User: The target is a phosphoesterase from Eubacterium.
Target sequence: MKERGDNMRILVISDSHGQLGNLNEILKEAGKVDRVIHLGDAVGQDEEIREMCGCPVTIVRGNCDFYSKNELVEIVEEENVKIFATHGHRFNVEYSVNDLCNAAREEGCSVALYGHTHVPDVSYCKDVLVMNPGSISRPRQASGRPTYGIVTIGSNGEARADTYSL
Starting nanobody, numbered sequentially: QVQLVESGGGLVQAGGSLRLSCAASGSISSDDAFGWYRQAPGKQRELVAAIYSEDFAMYADSVKGRFTLSRDNAKNTVYLQMNSLKPEDTAVYYCNVEKHDDYWGQGTQVTVSS

Predicted complex (target, then binder):
């Protein structure tokens, strides 16, 4: 249980595609986090990811997770902030975050997390904070560096999202 | 919108081979993963093999070593080479792509006689 007054910190990773070589470094760089959200395309490594993280882990189903029984969408609530977590392939995120944003608002979420594109991004769509952490193993942005995200929630329920490169 | 068309099914004796094709058209890219499923009469549809890229495919334990999945990105076509066929492989075989919607082909019948 988190002490009163400390910010809630959520590590957000995605699109590992069977390659977890960077995860230990990411965990070290992120420092203490209260939970991990993996946005899909874990490709059969769910239990290994849970073991490496050593804290609560939510994993959603990506389009390459053919054997997975994970949900396509998870609603994660922390400090009265509702987070809409999905891989995004069902919401056309390669073209626009509009469908994702609308779905998040329908569920009362103020934060929406997606992956799939392998490109980190933070934006607002209407009143929803939208983040893609990029890929920890197969980046597609110009830098070519693996990326991850952190969602920080203050004690007053204010959320922010930041992406980082290794 | 995606359309998938399976072909290559038929009747074959046990130990024989067949090659299935799944031709995709519409909004398809080299990053789209394809799955092959099968459904025998009275059984649930089951995943047989999936391909994420030319170099990365996964197979159900029941078909490992006998089936090989490949793709031709220029033609947006995936191929399932089925060798050493057994009567237990008898099923309708379906191609699938999971994007905004689930897209399925019409299926192609494979019948393996003993």
């Amino acid at each position: 249980m988190k002490e009163r007054g400390d910010n809630m910190r959520i590590l957000v990773i995605s699109d590992s595609h069977g390659q977890l070589g960077n995860l230990n470094e990411i965990l070290k760089e992120a420092g203490k986090v209260d939970r991990v959200i993996h946005l899909g395309d874990a490709v059969g490594q769910d239990e290994e990811i849970r073991e490496m993280c050593g804290c609560p882990v939510t994993i959603v189903r990506g389009n390459c997770d053919f054997y997975s029984k994970n949900e396509l969408v998870e609603i994660v609530e922390e400090e009265n902030v509702k987070i809409f977590a999905t891989h995004g392939h069902r919401f056309n995120v390669e073209y626009s975050v509009n469908d994702l944003c609308n779905a998040a608002r329908e569920e009362g979420c103020s934060v929406a997390l997606y992956g799939h594109t392998h490109v980190p991004d933070v934006s607002y769509c209407k009143d929803v904070l939208v983040m893609n952490p990029g890929s920890i193993s197969r980046p597609r942005q110009a830098s070519g560096r693996p990326t991850y995200g952190i969602v920080t929630i203050g004690s007053n329920g204010e959320a922010r999202a930041d992406t980082y490169s290794l | 919108q995606v359309q998938l068309v399976e072909s290559g099914g038929g009747l074959v004796q046990a130990g024989g081979s067949l090659r299935l094709s799944c031709a995709a058209s519409g909004s398809i890219s080299s990053d789209d993963a394809f799955g092959w499923y099968r459904q025998a009469p009275g059984k649930q549809r089951e995943l047989v093999a999936a391909i994420y890229s030319e170099d990365f495919a996964m197979y159900a334990d029941s078909v490992k070593g006998r089936f090989t999945l490949s793709r031709d990105n220029a033609k947006n076509t995936v191929y399932l080479q089925m060798n050493s066929l057994k009567p237990e492989d008898t099923a309708v075989y379906y191609c699938n792509v999971e994007k905004h919607d689930d897209y399925w082909g019409q299926g192609t019948q494979v019948t393996v006689s003993s």

Expert: All structures and binding changes here are model predictions, not laboratory measurements.

User: What does Tyr52Met do in the nanobody's CDR2?

Expert: It is computed to be favorable and becomes the baseline. Tyrosine lies against target Val43, Cys64 and Phe66 and hydrogen-bonds to the Cys64 backbone. Methionine keeps only the packing with Cys64 and Phe66, so a flexible, nonpolar chain may fit this patch more comfortably.

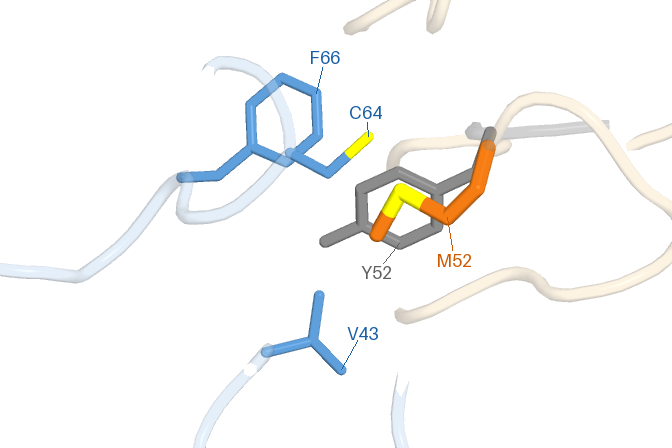
Tyr52Met beside target Val43, Cys64 and Phe66, with the old side chain gray, the new orange and the target blue. In every panel, a dashed line is a polar contact in that particular model; the discussion ignores those that don't recur across predictions.

User: And Glu98Ser, in CDR3?

Expert: The design is far less likely to bind, by the model. Glutamate forms salt bridges with target Arg61 and Arg90 and a hydrogen bond with His89. Serine is short and uncharged, and the model cannot place this variant reliably.

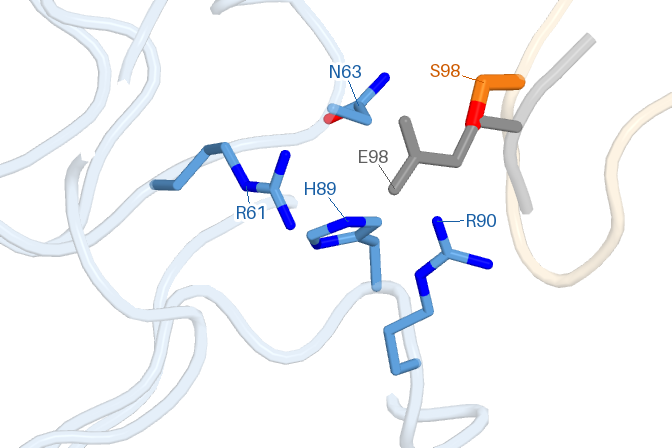
Glu98Ser near target Arg61, His89 and Arg90.

User: What about Glu98Leu?

Expert: This is predicted to diminish binding sharply, leaving no dependable binding mode. Leucine is closer to glutamate in size but cannot pair with the target's arginines, which suggests bulk alone is insufficient.

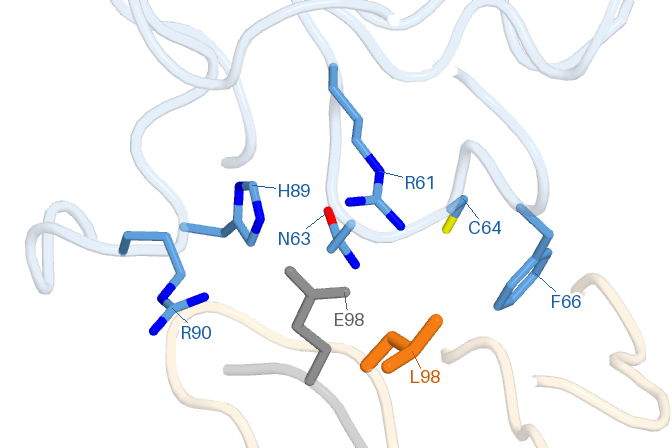
Glu98Leu near target Arg61, Phe66, His89 and Arg90.

User: How does Phe34Val fare in CDR1?

Expert: Predicted binding is essentially unchanged, so phenylalanine stays. It only grazes target Phe66, and valine makes no consistent contact. Binder Met52 also loses touch with Phe66, at no apparent cost.

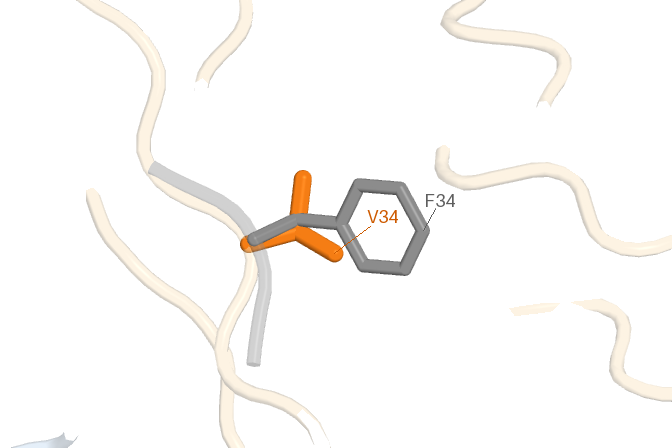
Phe34Val, with no target residue close enough to draw.

User: Suppose Phe34Trp comes with Glu98Asp?

Expert: The pair is computed to be very unfavorable, and the complex becomes uncertain. Aspartate keeps the charge but may fall short of target Arg61 and Arg90, while tryptophan may crowd the nanobody's core. Either could be responsible.

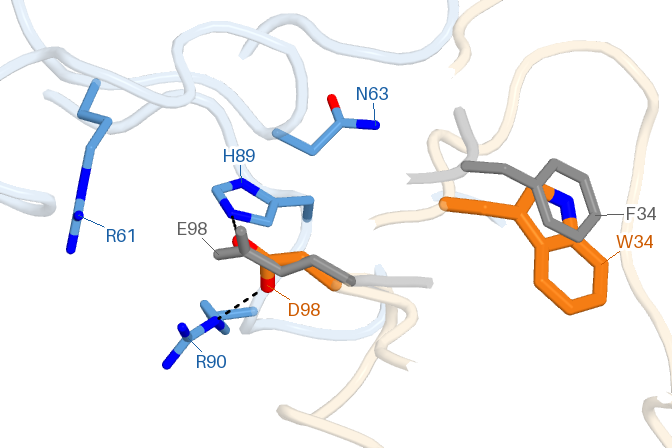
Phe34Trp and Glu98Asp, with target Arg61, His89 and Arg90.

User: What about Glu54Asp in CDR2 with His100Tyr in CDR3?

Expert: The model sees little difference, and neither is kept. Position 54 loses its salt bridge with target Arg138. Tyrosine drops histidine's hydrogen bond to target Asn92 but still rests against it and retains the backbone-to-backbone bond with His89. Binder Asp32 also comes near the like-charged target Glu94.

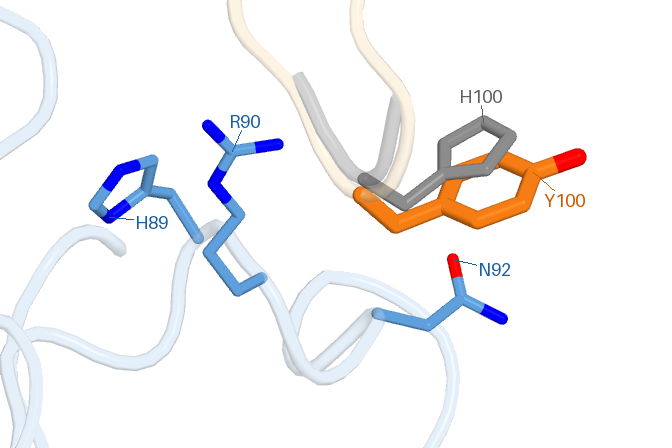
His100Tyr beside target His89, Arg90 and Asn92.

User: And Glu54Asp alone?

Expert: It is computed to be neutral, and the baseline stands. Here the shorter acid does reach target Arg138. Since the previous round loses that salt bridge with a similar outcome, it seems dispensable.

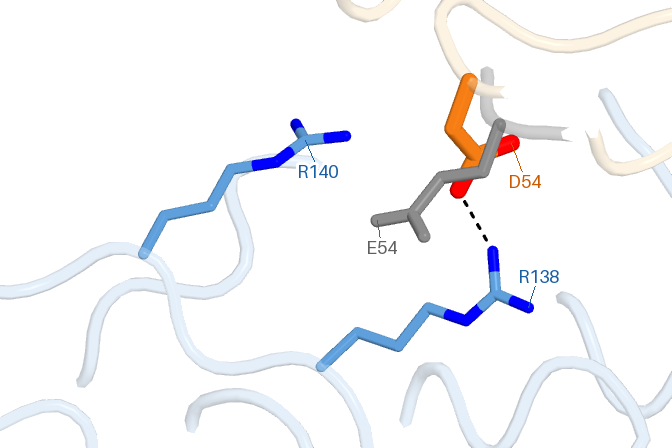
Glu54Asp near target Arg138 and Arg140.

User: What happens with Asp31Asn in CDR1?

Expert: It is predicted to boost binding greatly and joins Met52 in the baseline. Aspartate forms a salt bridge with target Arg140. Asparagine instead hydrogen-bonds to both Arg140 and Glu94, and its backbone bonds to Asn63. Binder Ser29 also gains a hydrogen bond to target Glu94, though binder Asp32 sits near that acid. A neutral amide probably suits these mixed charges because it can bond to either kind without repulsion.

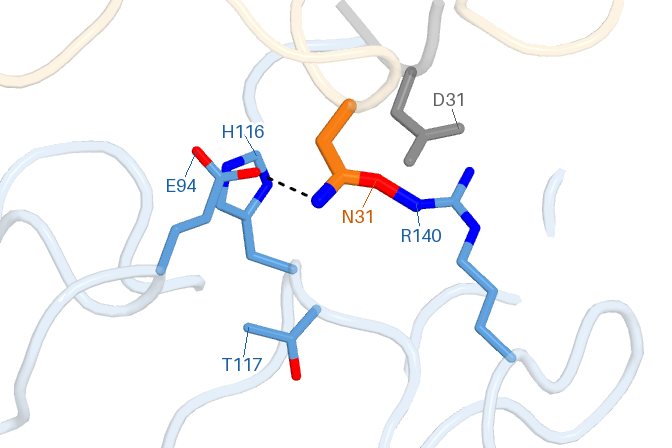
Asp31Asn among target Glu94, His116, Thr117 and Arg140.

User: How about Ser29Pro with Phe34Ile?

Expert: Together they make binding much less likely, by the model, with no convincing placement on the target. Proline cannot supply serine's hydrogen bond to target Glu94 and may bend CDR1. Isoleucine replaces a ring that scarcely meets the target, and its share of the effect is unknown.

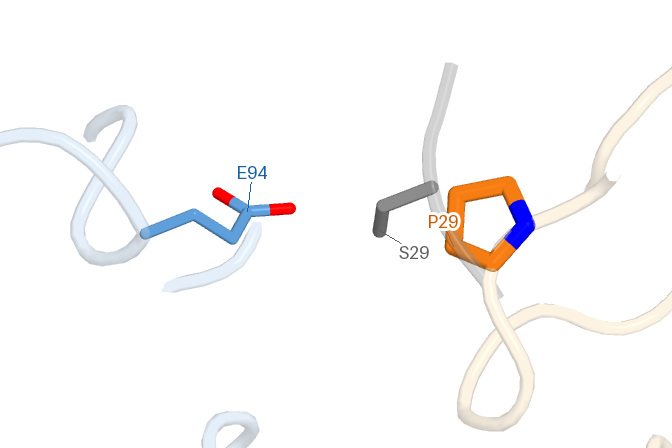
Ser29Pro beside target Glu94.

User: What does Ala33Val do in the same loop?

Expert: It is computed to be strongly unfavorable. Alanine's methyl group sits against target Phe66, whereas the valine variant has no reliable docked position. There may be too little room for a branched side chain.

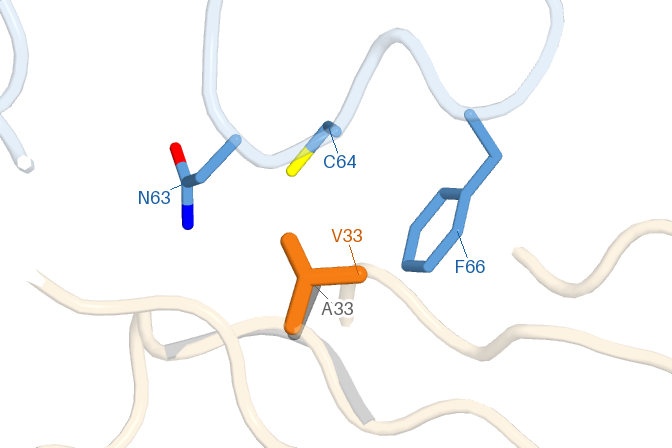
Ala33Val overlaid on the baseline's pose, near target Asn63, Cys64 and Phe66.

User: And Ala33Ile?

Expert: Predicted binding diminishes steeply here too, with the complex again uncertain. Isoleucine is larger still, consistent with a tight space beside target Phe66.

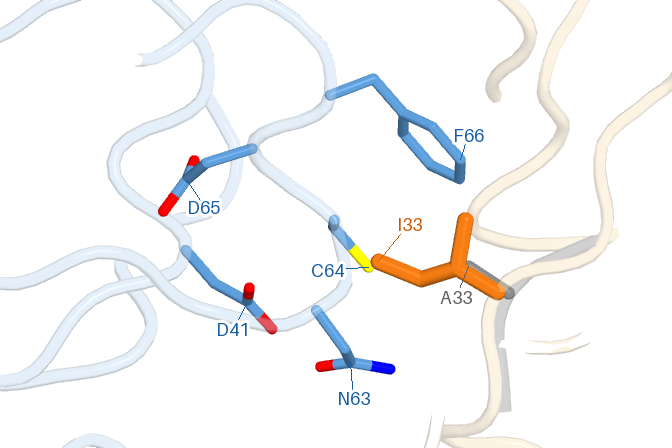
Ala33Ile overlaid on the baseline's pose, near target Asn63, Cys64, Asp65 and Phe66.

User: What about Ser29Gln?

Expert: The design is less likely to bind, by the model, so serine stays. Glutamine leans on target Glu94 without serine's hydrogen bond. Binder Asn31 loses its bonds to target Glu94 and Arg140 and gains one to the His116 backbone. The longer side chain appears to disturb the loop's polar network.

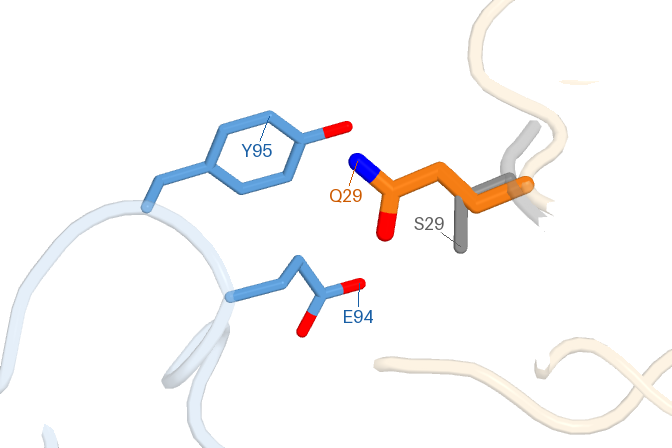
Ser29Gln near target Glu94 and Tyr95.

User: What if Asn31Asp is paired with Glu98Lys?

Expert: That is predicted to diminish binding severely, and no trustworthy complex emerges. Restoring aspartate undoes an earlier gain near target Glu94, while lysine brings positive charge to where glutamate pairs with target Arg61 and Arg90. Both plausibly contribute.

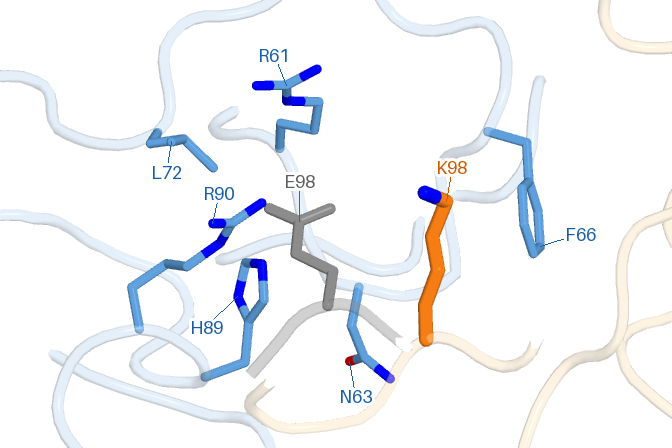
Glu98Lys near target Arg61, His89 and Arg90.

User: How does Phe34Lys fare?

Expert: It is computed to be highly unfavorable, with no settled binding mode. Phenylalanine's faint contact with target Phe66 does not explain this. Since valine is tolerated in an earlier baseline, the trouble may be a charge in the nanobody's hydrophobic interior.

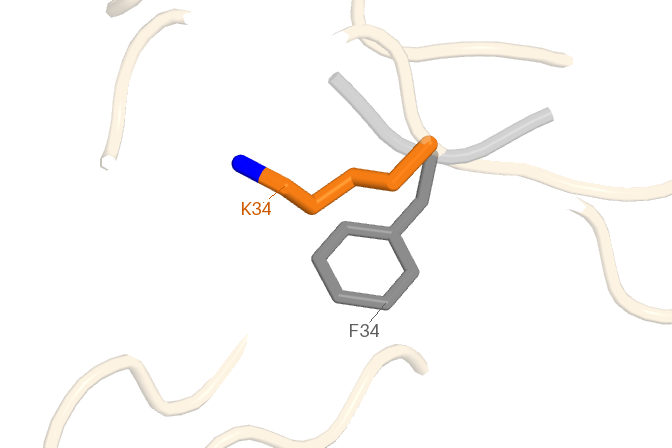
Phe34Lys overlaid on the baseline's pose, with no target residue close enough to draw.

User: And Ala50Tyr in CDR2 with Lys99Glu in CDR3?

Expert: By the model, binding is far less likely and the arrangement unclear. Alanine lies against target Phe66, where tyrosine may be too bulky. Lysine forms a salt bridge with target Glu94, which glutamate would repel, and its backbone bonds to Arg90. The two effects cannot be separated.

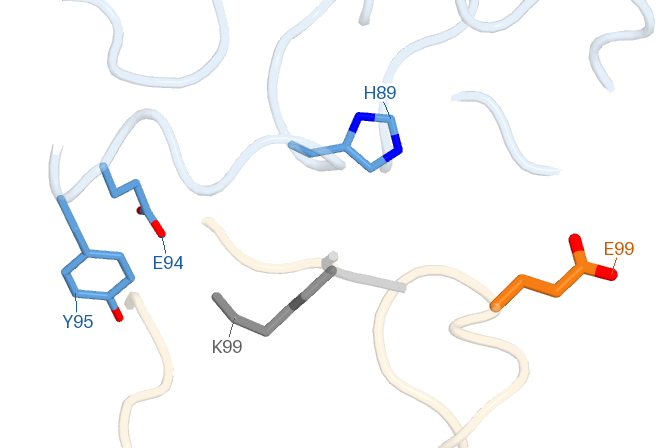
Lys99Glu overlaid on the baseline's pose, near target His89, Glu94 and Tyr95.

User: What about Ser30Trp in CDR1 with Tyr59His in CDR2?

Expert: The pair is predicted to boost binding, and both enter the baseline. Serine has no consistent partner, whereas tryptophan packs against target His118 and Arg140. Histidine gives up tyrosine's marginal contact with target Tyr67. Binder Ser29 switches its hydrogen bond from target Glu94 to Tyr95, and binder Asn31 leaves Glu94 for His116. The broad indole ring is a plausible source of the gain, but neither substitution is tested alone.

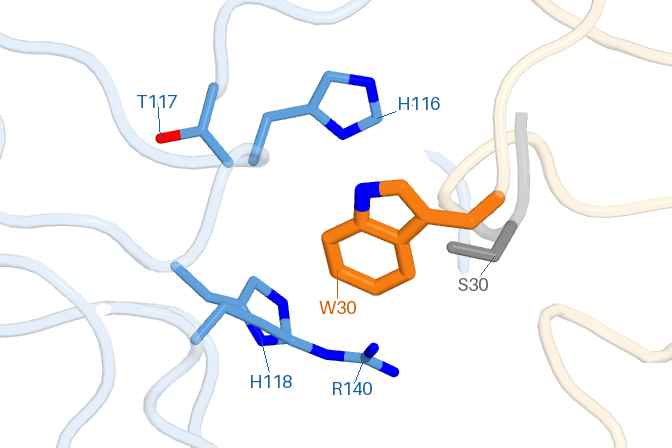
Ser30Trp near target His116, His118 and Arg140.

User: What does Ser27Leu do in CDR1?

Expert: It is computed to be about neutral and is not kept. Leucine rests on target Tyr95, which serine only brushes. Binder Asp55 gains a salt bridge with target Arg140, and the binder's His100 backbone bonds to target Arg90, yet these additions bring no clear benefit.

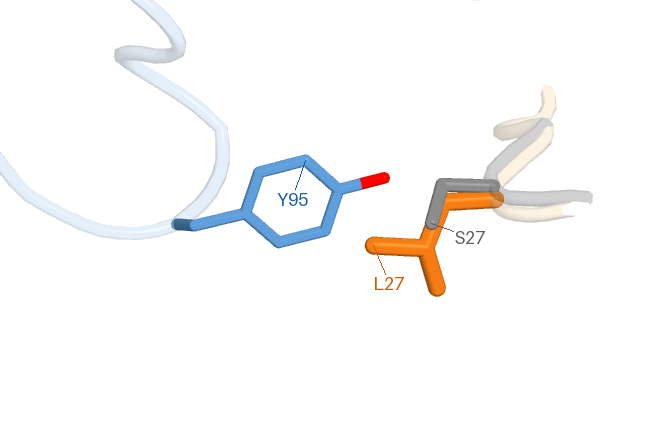
Ser27Leu beside target Tyr95.

User: Which design is best overall, and what does this target want?

Expert: The best carries Ser30Trp, Asp31Asn, Tyr52Met and Tyr59His, and by the model is far more likely to bind than the start.
Its sequence: QVQLVESGGGLVQAGGSLRLSCAASGSISWNDAFGWYRQAPGKQRELVAAIMSEDFAMHADSVKGRFTLSRDNAKNTVYLQMNSLKPEDTAVYYCNVEKHDDYWGQGTQVTVSS

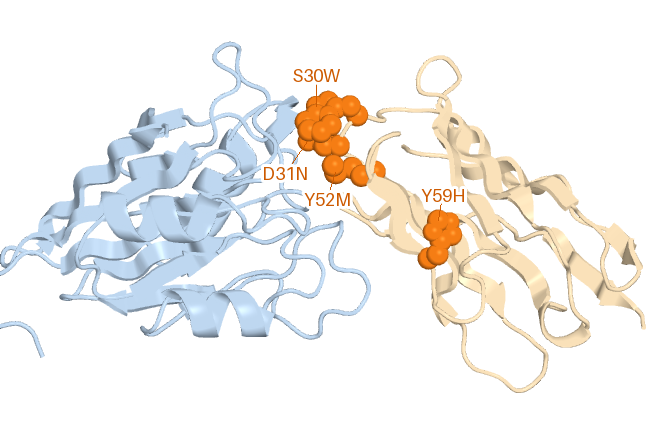
The final complex, with the target pale blue, the binder pale orange and changed side chains as orange spheres.

The predictions favor glutamate at binder position 98, pairing with target Arg61 and Arg90, with binder Asp102 also meeting Arg90 and binder Lys99 meeting target Glu94. The target's Val43, Cys64, Phe66 and Tyr67 form a hydrophobic patch covered by binder Ala33, Leu47, Ala50, Met52, Phe56 and Met58. There, the model prefers alanine at 33 and methionine over tyrosine at 52.

In CDR1, the predictions favor a small hydrogen-bonding serine at 29, a neutral amide at 31 and, less certainly, a large aromatic at 30 against target His118 and Arg140. They argue against losing the acid at 98, adding branched bulk at 33, placing lysine at 34 or lengthening 29 to glutamine.